# Fitting a nanobody to a cupin surface

The site on this cupin domain-containing protein from Oceanospirillaceae poses a mixed chemical problem. Its strands and loops place greasy side chains beside charged ones, so a binder must cover the former without stranding the latter away from water. Every statement about binding here comes from computed structures, not measurements.

Target: MTRIDLIKMEGARVARISLAPGEISPNHYHTEVVENVVCLAGKLEIRFDDSSKTEVLVPGNIYEIKPEEPHFLINLCDSTSEYLLVQKGAYDFVPAQ

Starting nanobody: QVQLQESGGGLVQPGGSLRLSCSASGSTIIFPNMGWYRQALGKQRELVANISPRGSTLYIDSVKGRFTISRDNAKNMVYLQMNSLKPEDTAVYFCNAMVPDEDDPELVEYYWGQGTQVTVSS

The two are predicted to dock like this:
């Protein structure tokens, strides 16, 4: 996967992320960050580690992930998928265990 | 630094079974996700199965009900039980681990084993 940081400051982070076919993002959560996933290209699925909940995103779809929700993304396409990751709040990164 | 080694590949008849194993060495951390990918001749590497540190699993549709991924965090092992094998399962199977970057843990490096050949042929 690739990541390009567009904004990286206290209380706000925005990045553009690309996933190759079949690639997944890290399984993780944030303790205080509200995170919005904006699909830019391809087709993505958000999976929540502590529930059977899934969300499918196509370009233009937006999904808000609340704090304390372990999750990861998967590229459902045969081509590269891209998304914008918009994070608001006191940043941390907690690997799901 | 992180080294992955697959084993358990081989030649099997349609309907047969194989169990793949992968050992991870070079780190004492529990990886966030581990998985199996496969690459058939002339095709791109594709996800087969993934498992989270807590044991949550993901399978591609073509292997659901036939393949089972599991992990042993104490031994840094991941396994793929493959049942009811079909000729289209013929591929090189790669173990995968995601290692968060020390400076920016949202960046991950993907580590791959060298692969183990699985051939399903009568």
């Amino acid at each position: 996967m690739t990541r390009i940081d567009l904004i990286k400051m206290e209380g706000a982070r925005v990045a553009r992320i690309s996933l190759a076919p079949g690639e997944i993002s890290p399984n993780h959560y944030h303790t205080e960050v509200v995170e919005n996933v904006v699909c830019l290209a391809g087709k993505l699925e958000i999976r929540f580690d502590d529930s059977s909940k899934t969300e499918v995103l196509v370009p233009g779809n937006i999904y808000e992930i609340k704090p304390e929700e372990p999750h990861f993304l998967i590229n459902l396409c045969d081509s590269t998928s891209e998304y914008l990751l918009v994070q608001k709040g006191a940043y941390d990164f907690v690997p799901a265990q | 630094q992180v080294q992955l080694q697959e084993s358990g590949g081989g030649l099997v008849q349609p309907g047969g079974s194989l169990r793949l194993s992968c050992s991870a060495s070079g780190s004492t951390i529990i990886f966030p996700n581990m998985g199996w990918y496969r690459q058939a001749l002339g095709k791109q590497r594709e996800l087969v199965a993934n498992i989270s540190p807590r044991g949550s699993t993901l399978y591609i549709d073509s292997v659901k009900g036939r393949f089972t991924i599991s992990r042993d965090n104490a031994k840094n092992m991941v396994y793929l039980q493959m049942n009811s094998l079909k000729p289209e399962d013929t591929a090189v199977y790669f173990c995968n681990a995601m290692v968060p970057d020390e400076d920016d843990p949202e960046l991950v490096e993907y580590y791959w084993g060298q692969g183990t050949q699985v051939t399903v042929s009568s």

Numbering is sequential along each chain, not by an antibody scheme. Each step edited the nanobody that was then the running best.

## P100L + V108L

In summary, P100L + V108L was a predicted setback. In the binder's CDR3, Val108 had rested on the target's Met1 and Pro26, while Pro100 had no steady partner. The variant had no reliable pose, leaving the cause unclear.

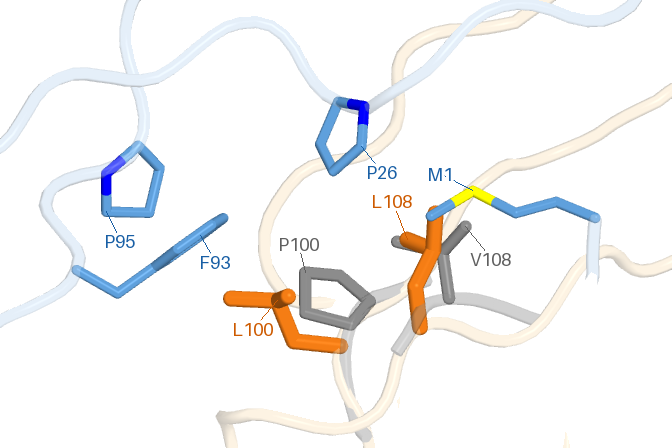
P100L and V108L near the target's Met1, Pro26, Phe93 and Pro95, with old side chains gray, new ones orange and target residues blue. Here and below, any dashes link polar atoms that lie close in one sampled model; only those that persist from model to model count as bonds in the text.

## L107F + E109K

Relative to the running best, L107F + E109K was predicted to favor complex formation, and it was carried forward. The binder's Leu107 had grazed the target's Arg3, whereas Phe107 packed against it, as flat rings often do with arginine. Neither residue at binder position 109 made steady contact, though the charge reversal may have contributed.

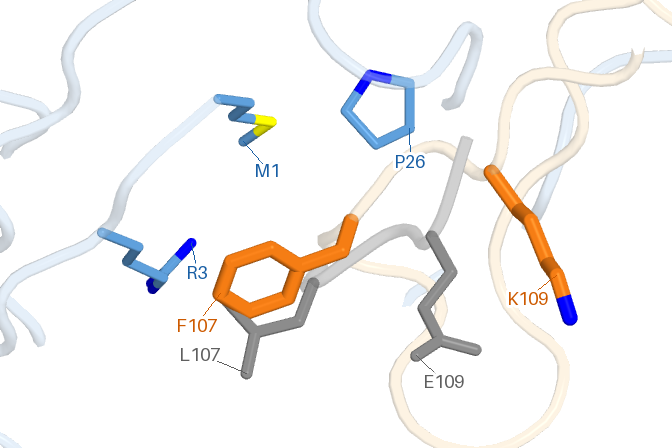
L107F and E109K with the target's Met1, Arg3 and Pro26.

## L58K + Y110M

L58K + Y110M greatly weakened predicted binding, leaving no credible pose. The binder's Leu58, in CDR2, had packed on the target's Arg47 and Ile74, where lysine would probably meet repulsion. Its Tyr110, in CDR3, had touched the target's Glu23 and hydrogen-bonded to the Ile24 backbone.

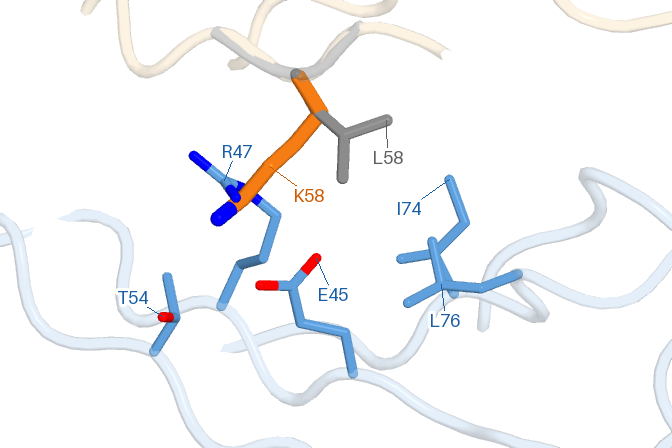
L58K, laid onto the earlier pose, near the target's Glu45, Arg47 and Ile74.

## N33Q + P53I + S56N

With N33Q + P53I + S56N, the target was expected to find a far looser partner. The binder's Asn33 (CDR1) and Ser56 (CDR2) had hydrogen-bonded to the target's Asn27 and Arg47 respectively, and its Pro53 (CDR2) had touched the target's Gln97. No dependable pose emerged to separate the three edits.

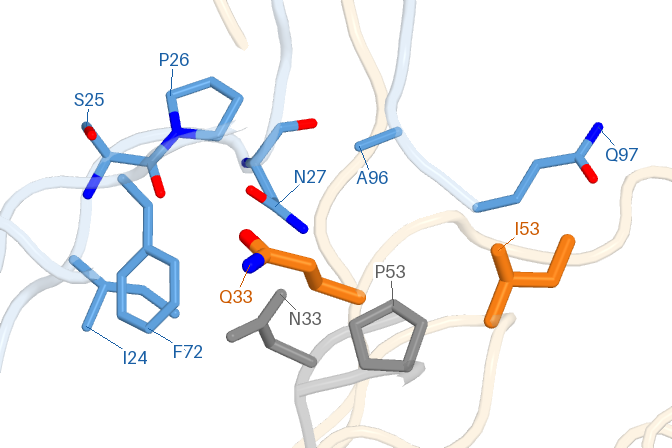
N33Q and P53I near the target's Ile24, Asn27 and Gln97.

## N50L + P53I + L58Y

N50L + P53I + L58Y made a far more potent binder in the model and became the running best. In CDR2, Ile53 reached the target's Ala96 as well as Gln97, and Tyr58 added the target's Leu76 to Arg47 and Ile74. The binder's Leu50, like the asparagine before it, only brushed the target's Ile24 and Phe72. Broader nonpolar coverage plausibly explained the gain, and P53I was evidently not harmful in every combination.

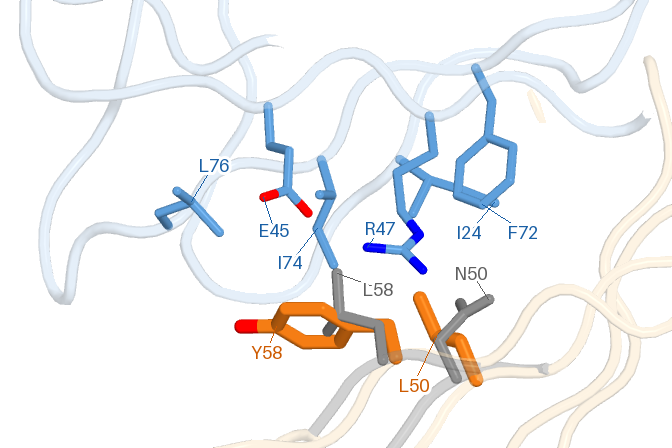
N50L and L58Y with the target's Ile24, Arg47, Phe72, Ile74 and Leu76.

## I53M + S56Y

I53M + S56Y amounted to a large predicted setback, without a convincing pose. The binder's Ile53 had fitted against the target's Ala96 and Gln97, and its Ser56 had bonded to the target's Arg47. Flexible methionine or bulky tyrosine may have spoiled that fit.

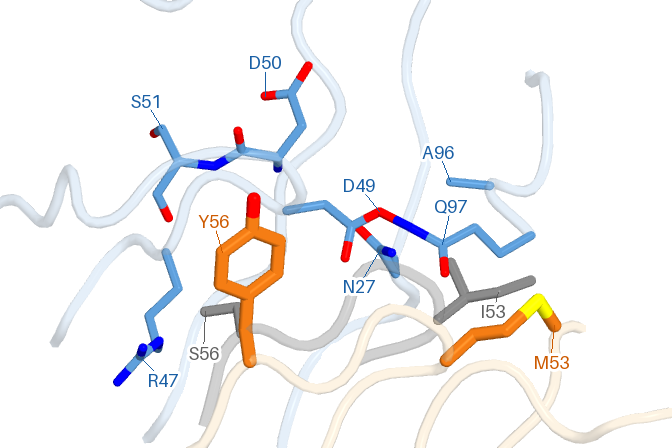
I53M and S56Y near the target's Arg47, Asp49, Ala96 and Gln97.

## N33S + R54Y

N33S + R54Y strongly disfavored the modelled complex, and no pose was trustworthy. Serine may have been too short to replace the binder's Asn33 against the target's Ile24 and Asn27. The binder's Arg54, in CDR2, had lain on the target's Asp49 and Asp50 and bonded to the Gln97 backbone.

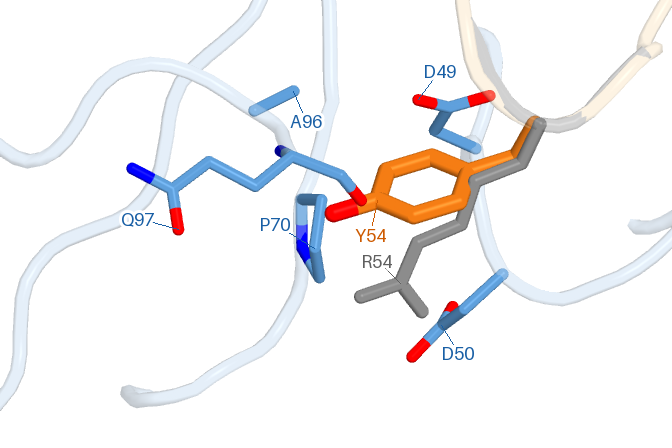
R54Y, laid onto the earlier pose, near the target's Asp49, Asp50 and Gln97.

## Y58I + P100D + Y110A

Y58I + P100D + Y110A sharply weakened computed binding, with no settled pose. It removed two binder tyrosines that had engaged the target, and put a charge where the binder's Pro100 by then lay on the target's Phe93 and Pro95. Any of these could have been costly.

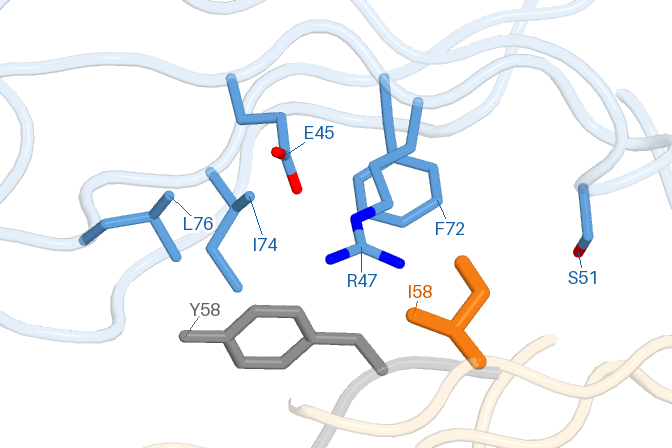
Y58I near the target's Arg47, Ile74 and Leu76.

## P32Y + Y58L + F107I

Given P32Y + Y58L + F107I, the target was predicted to find a looser partner. Leu58 no longer reached the target's Leu76, and Ile107 gave up the ring's packing on the target's Met1 and Arg3. In CDR1, Tyr32 lost proline's contact with the target's Asn27. Losing the rings at binder positions 58 and 107 seemed the likelier cost.

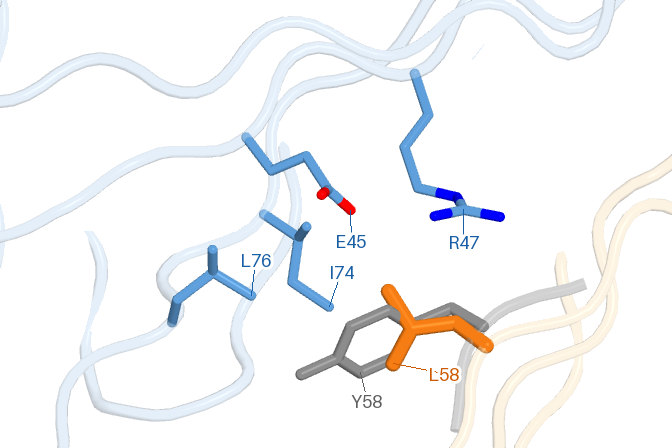
Y58L with the target's Arg47, Ile74 and Leu76.

## Y58D + F107D

Y58D + F107D left the binder far less potent by prediction, with no reliable pose. The binder's Tyr58 and Phe107 had lain against the target's Arg47 and Arg3 respectively, so aspartates might have looked complementary. Opposite charge apparently could not replace broad packing.

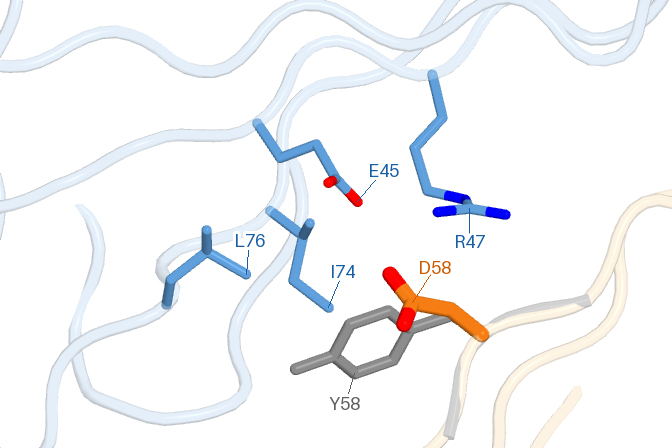
Y58D, laid onto the earlier pose, near the target's Glu45, Arg47 and Ile74.

## N33Q + S52R + R54Y

The computed verdict on N33Q + S52R + R54Y was a large setback, lacking a credible pose. The binder's small Ser52, in CDR2, had hydrogen-bonded to the target's Asp49, and arginine may not have fitted there. The other two edits had each appeared in unfavorable combinations already.

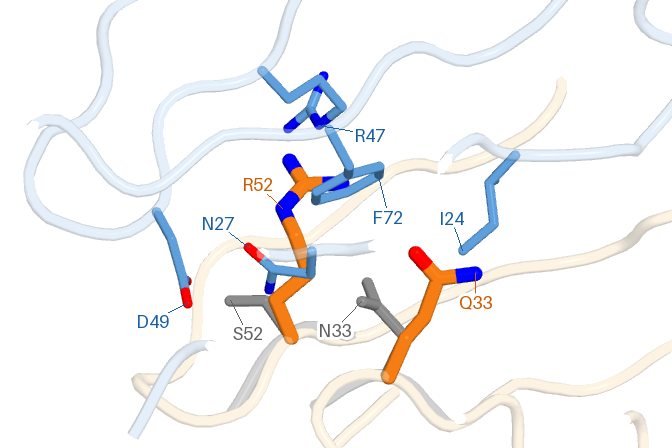
N33Q and S52R, laid onto the earlier pose, near the target's Asn27, Asp49 and Phe72.

## I53P + P100L

Against the running best, I53P + P100L was predicted to disfavor the complex strongly. Pro53 lost the target's Ala96, and Leu100 traded the target's Phe93 for Pro26. The binder's Asn33 also lost its bond to the target's Asn27, suggesting a disturbance beyond the edited positions.

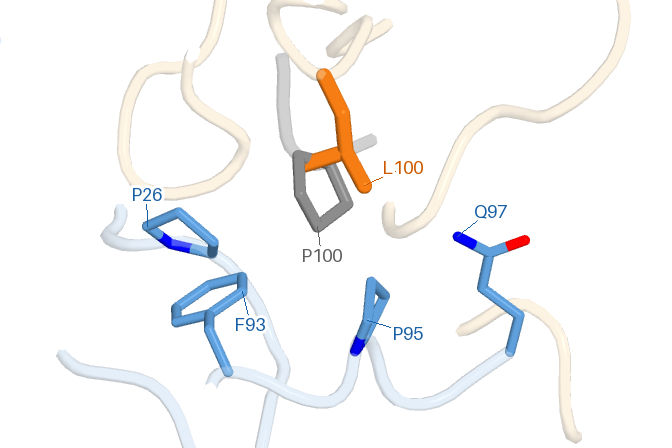
P100L with the target's Pro26, Phe93 and Pro95.

## I53P + R54G + P100L

I53P + R54G + P100L also greatly weakened predicted binding. It repeated the preceding edits while removing the binder side chain that had lain on the target's Asp49 and Asp50, and no dependable pose remained.

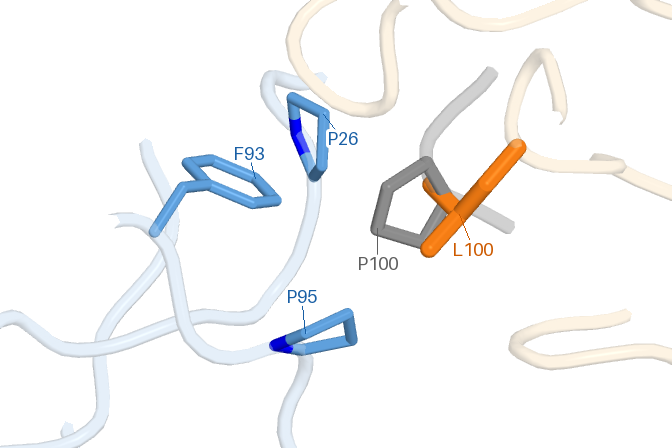
P100L near the target's Pro26, Phe93 and Pro95.

## P100F + P105I

With P100F + P105I, the modelled target had a much looser partner. Both new CDR3 residues still touched the target's Phe93, but the binder's Glu106 lost its salt bridge to the target's Arg3. The prolines may have held the loop in a useful shape.

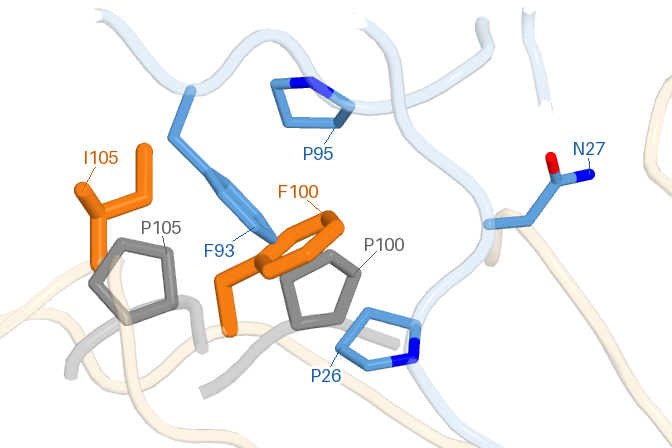
P100F and P105I with the target's Pro26, Phe93 and Pro95.

## R54T + E106G

R54T + E106G was expected to render the binder far less potent, and it gave no convincing pose. The binder's Glu106 had paired with the target's Arg3, hydrogen-bonded to Tyr91 and packed on Phe93. Glycine could supply none of that side-chain chemistry, although R54T may also have mattered.

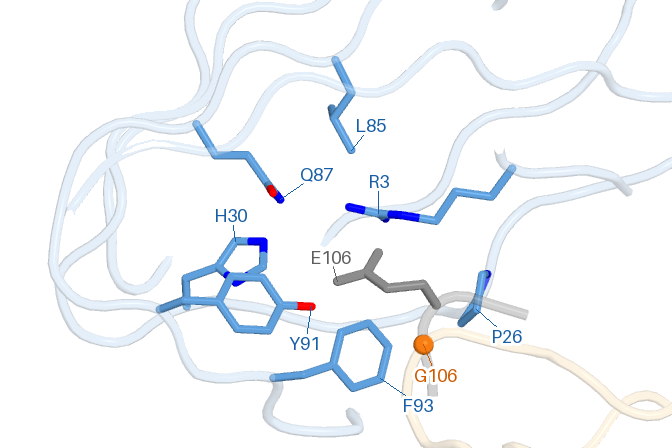
E106G near the target's Arg3, Tyr91 and Phe93.

## R54G + V108P

R54G + V108P came out as a neutral change in the prediction and was not kept. Gly54 bonded to the target's Asp49 through its backbone, while Pro108 held the target's Pro26 and exchanged Ile24 and Ser25 for Met1. The binder's arginine therefore seemed dispensable, at least in this pairing.

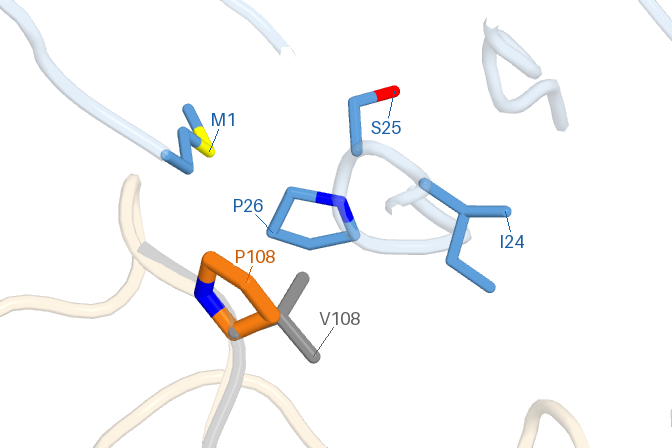
V108P with the target's Met1, Ile24, Ser25 and Pro26.

## N33W + L50I

N33W + L50I weighed heavily against the computed complex. Trp33 packed on the target's Ile24 and Phe72 but lacked the hydrogen bond to Asn27, and Ile50 settled on the target's Ile74. The binder's Ser52 also lost its bond to the target's Asp49, so added bulk may have displaced polar contacts.

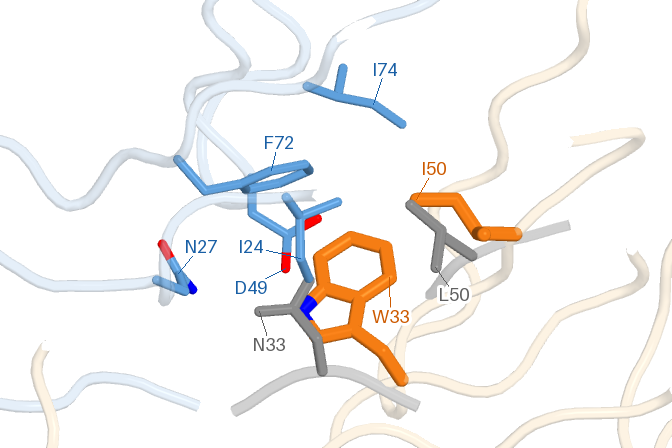
N33W and L50I with the target's Ile24, Asn27, Phe72 and Ile74.

## E106G + V108T

E106G + V108T greatly weakened modelled binding. Gly106 merely skimmed the target's Arg3, Tyr91 and Phe93, and Thr108 retained only the target's Pro26. This second loss with E106G pointed toward the glutamate, without isolating it.

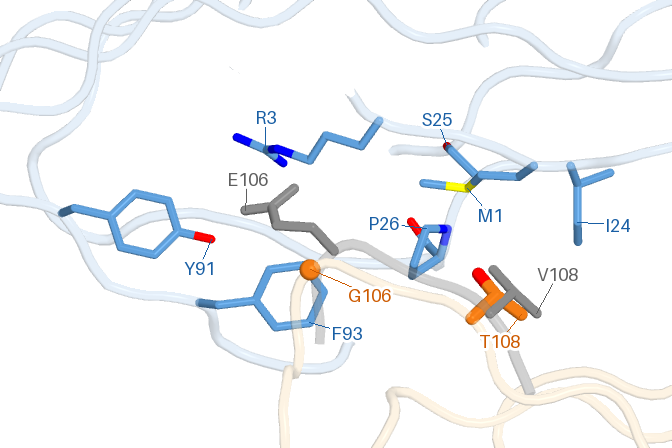
E106G and V108T with the target's Arg3, Pro26, Tyr91 and Phe93.

## P32Y + S56N

With P32Y + S56N, the target was predicted to find a tighter partner, and this became the running best. The binder's Asn56 exchanged serine's bond to the target's Arg47 for bonds to the target's Asp49 and Ser52, suiting an amide that both donates and accepts. Tyr32 lost the target's Asn27 and made no steady contact. As in the earlier P32Y variant, however, the binder's Phe31 gained the target's Gln97, and its Leu50 and Ser52 packed on the target's Phe72. Both edits had appeared in losing combinations, so context evidently mattered.

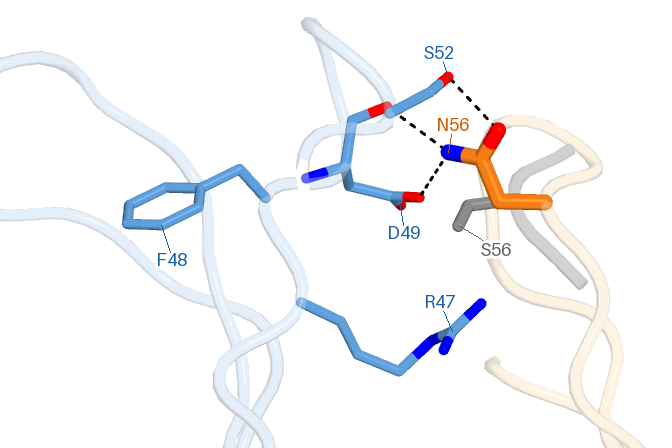
S56N with the target's Arg47, Phe48, Asp49 and Ser52.

## What this target wants

The best design carried P32Y + N50L + P53I + S56N + L58Y + L107F + E109K. It was predicted to bind far better than the start, with a confidently modelled interface.

Final nanobody: QVQLQESGGGLVQPGGSLRLSCSASGSTIIFYNMGWYRQALGKQRELVALISIRGNTYYIDSVKGRFTISRDNAKNMVYLQMNSLKPEDTAVYFCNAMVPDEDDPEFVKYYWGQGTQVTVSS

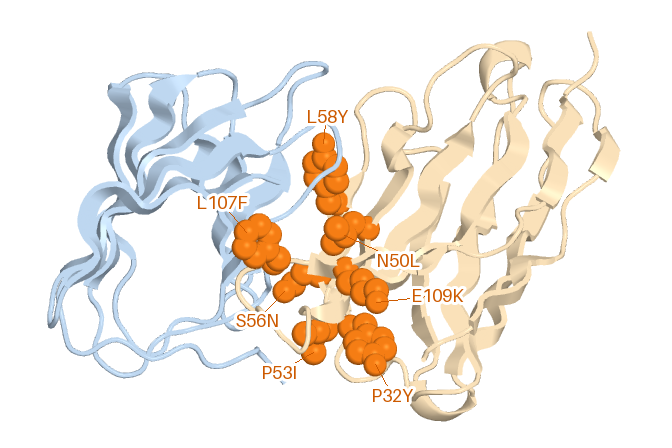
The final complex, with the target pale blue, the binder pale orange and side chains that differ from the start as orange spheres.

The predictions favored rings at binder position 58, across the target's Arg47, Ile74 and Leu76, and at 107, against its Met1 and Arg3. They favored aliphatic residues at binder positions 50 and 53, leucine on the target's Phe72 and isoleucine on its Ala96 and Gln97.

Around that packing, they favored compact polar residues: the binder's Asn33 for the target's Asn27, and its Ser52 and Asn56 for the target's Asp49. The binder's Glu106 supplied an acid for the target's Arg3 and Arg13, and its Tyr110 bonded to the target's Ile24 backbone. Binder positions 54 and 108 showed some latitude.

The predictions disfavored charge at binder position 58, aspartate at 107, glycine at 106, bulk at 33 or 52, and replacing the CDR3 prolines. Because edits always came in groups, each preference remains an inference.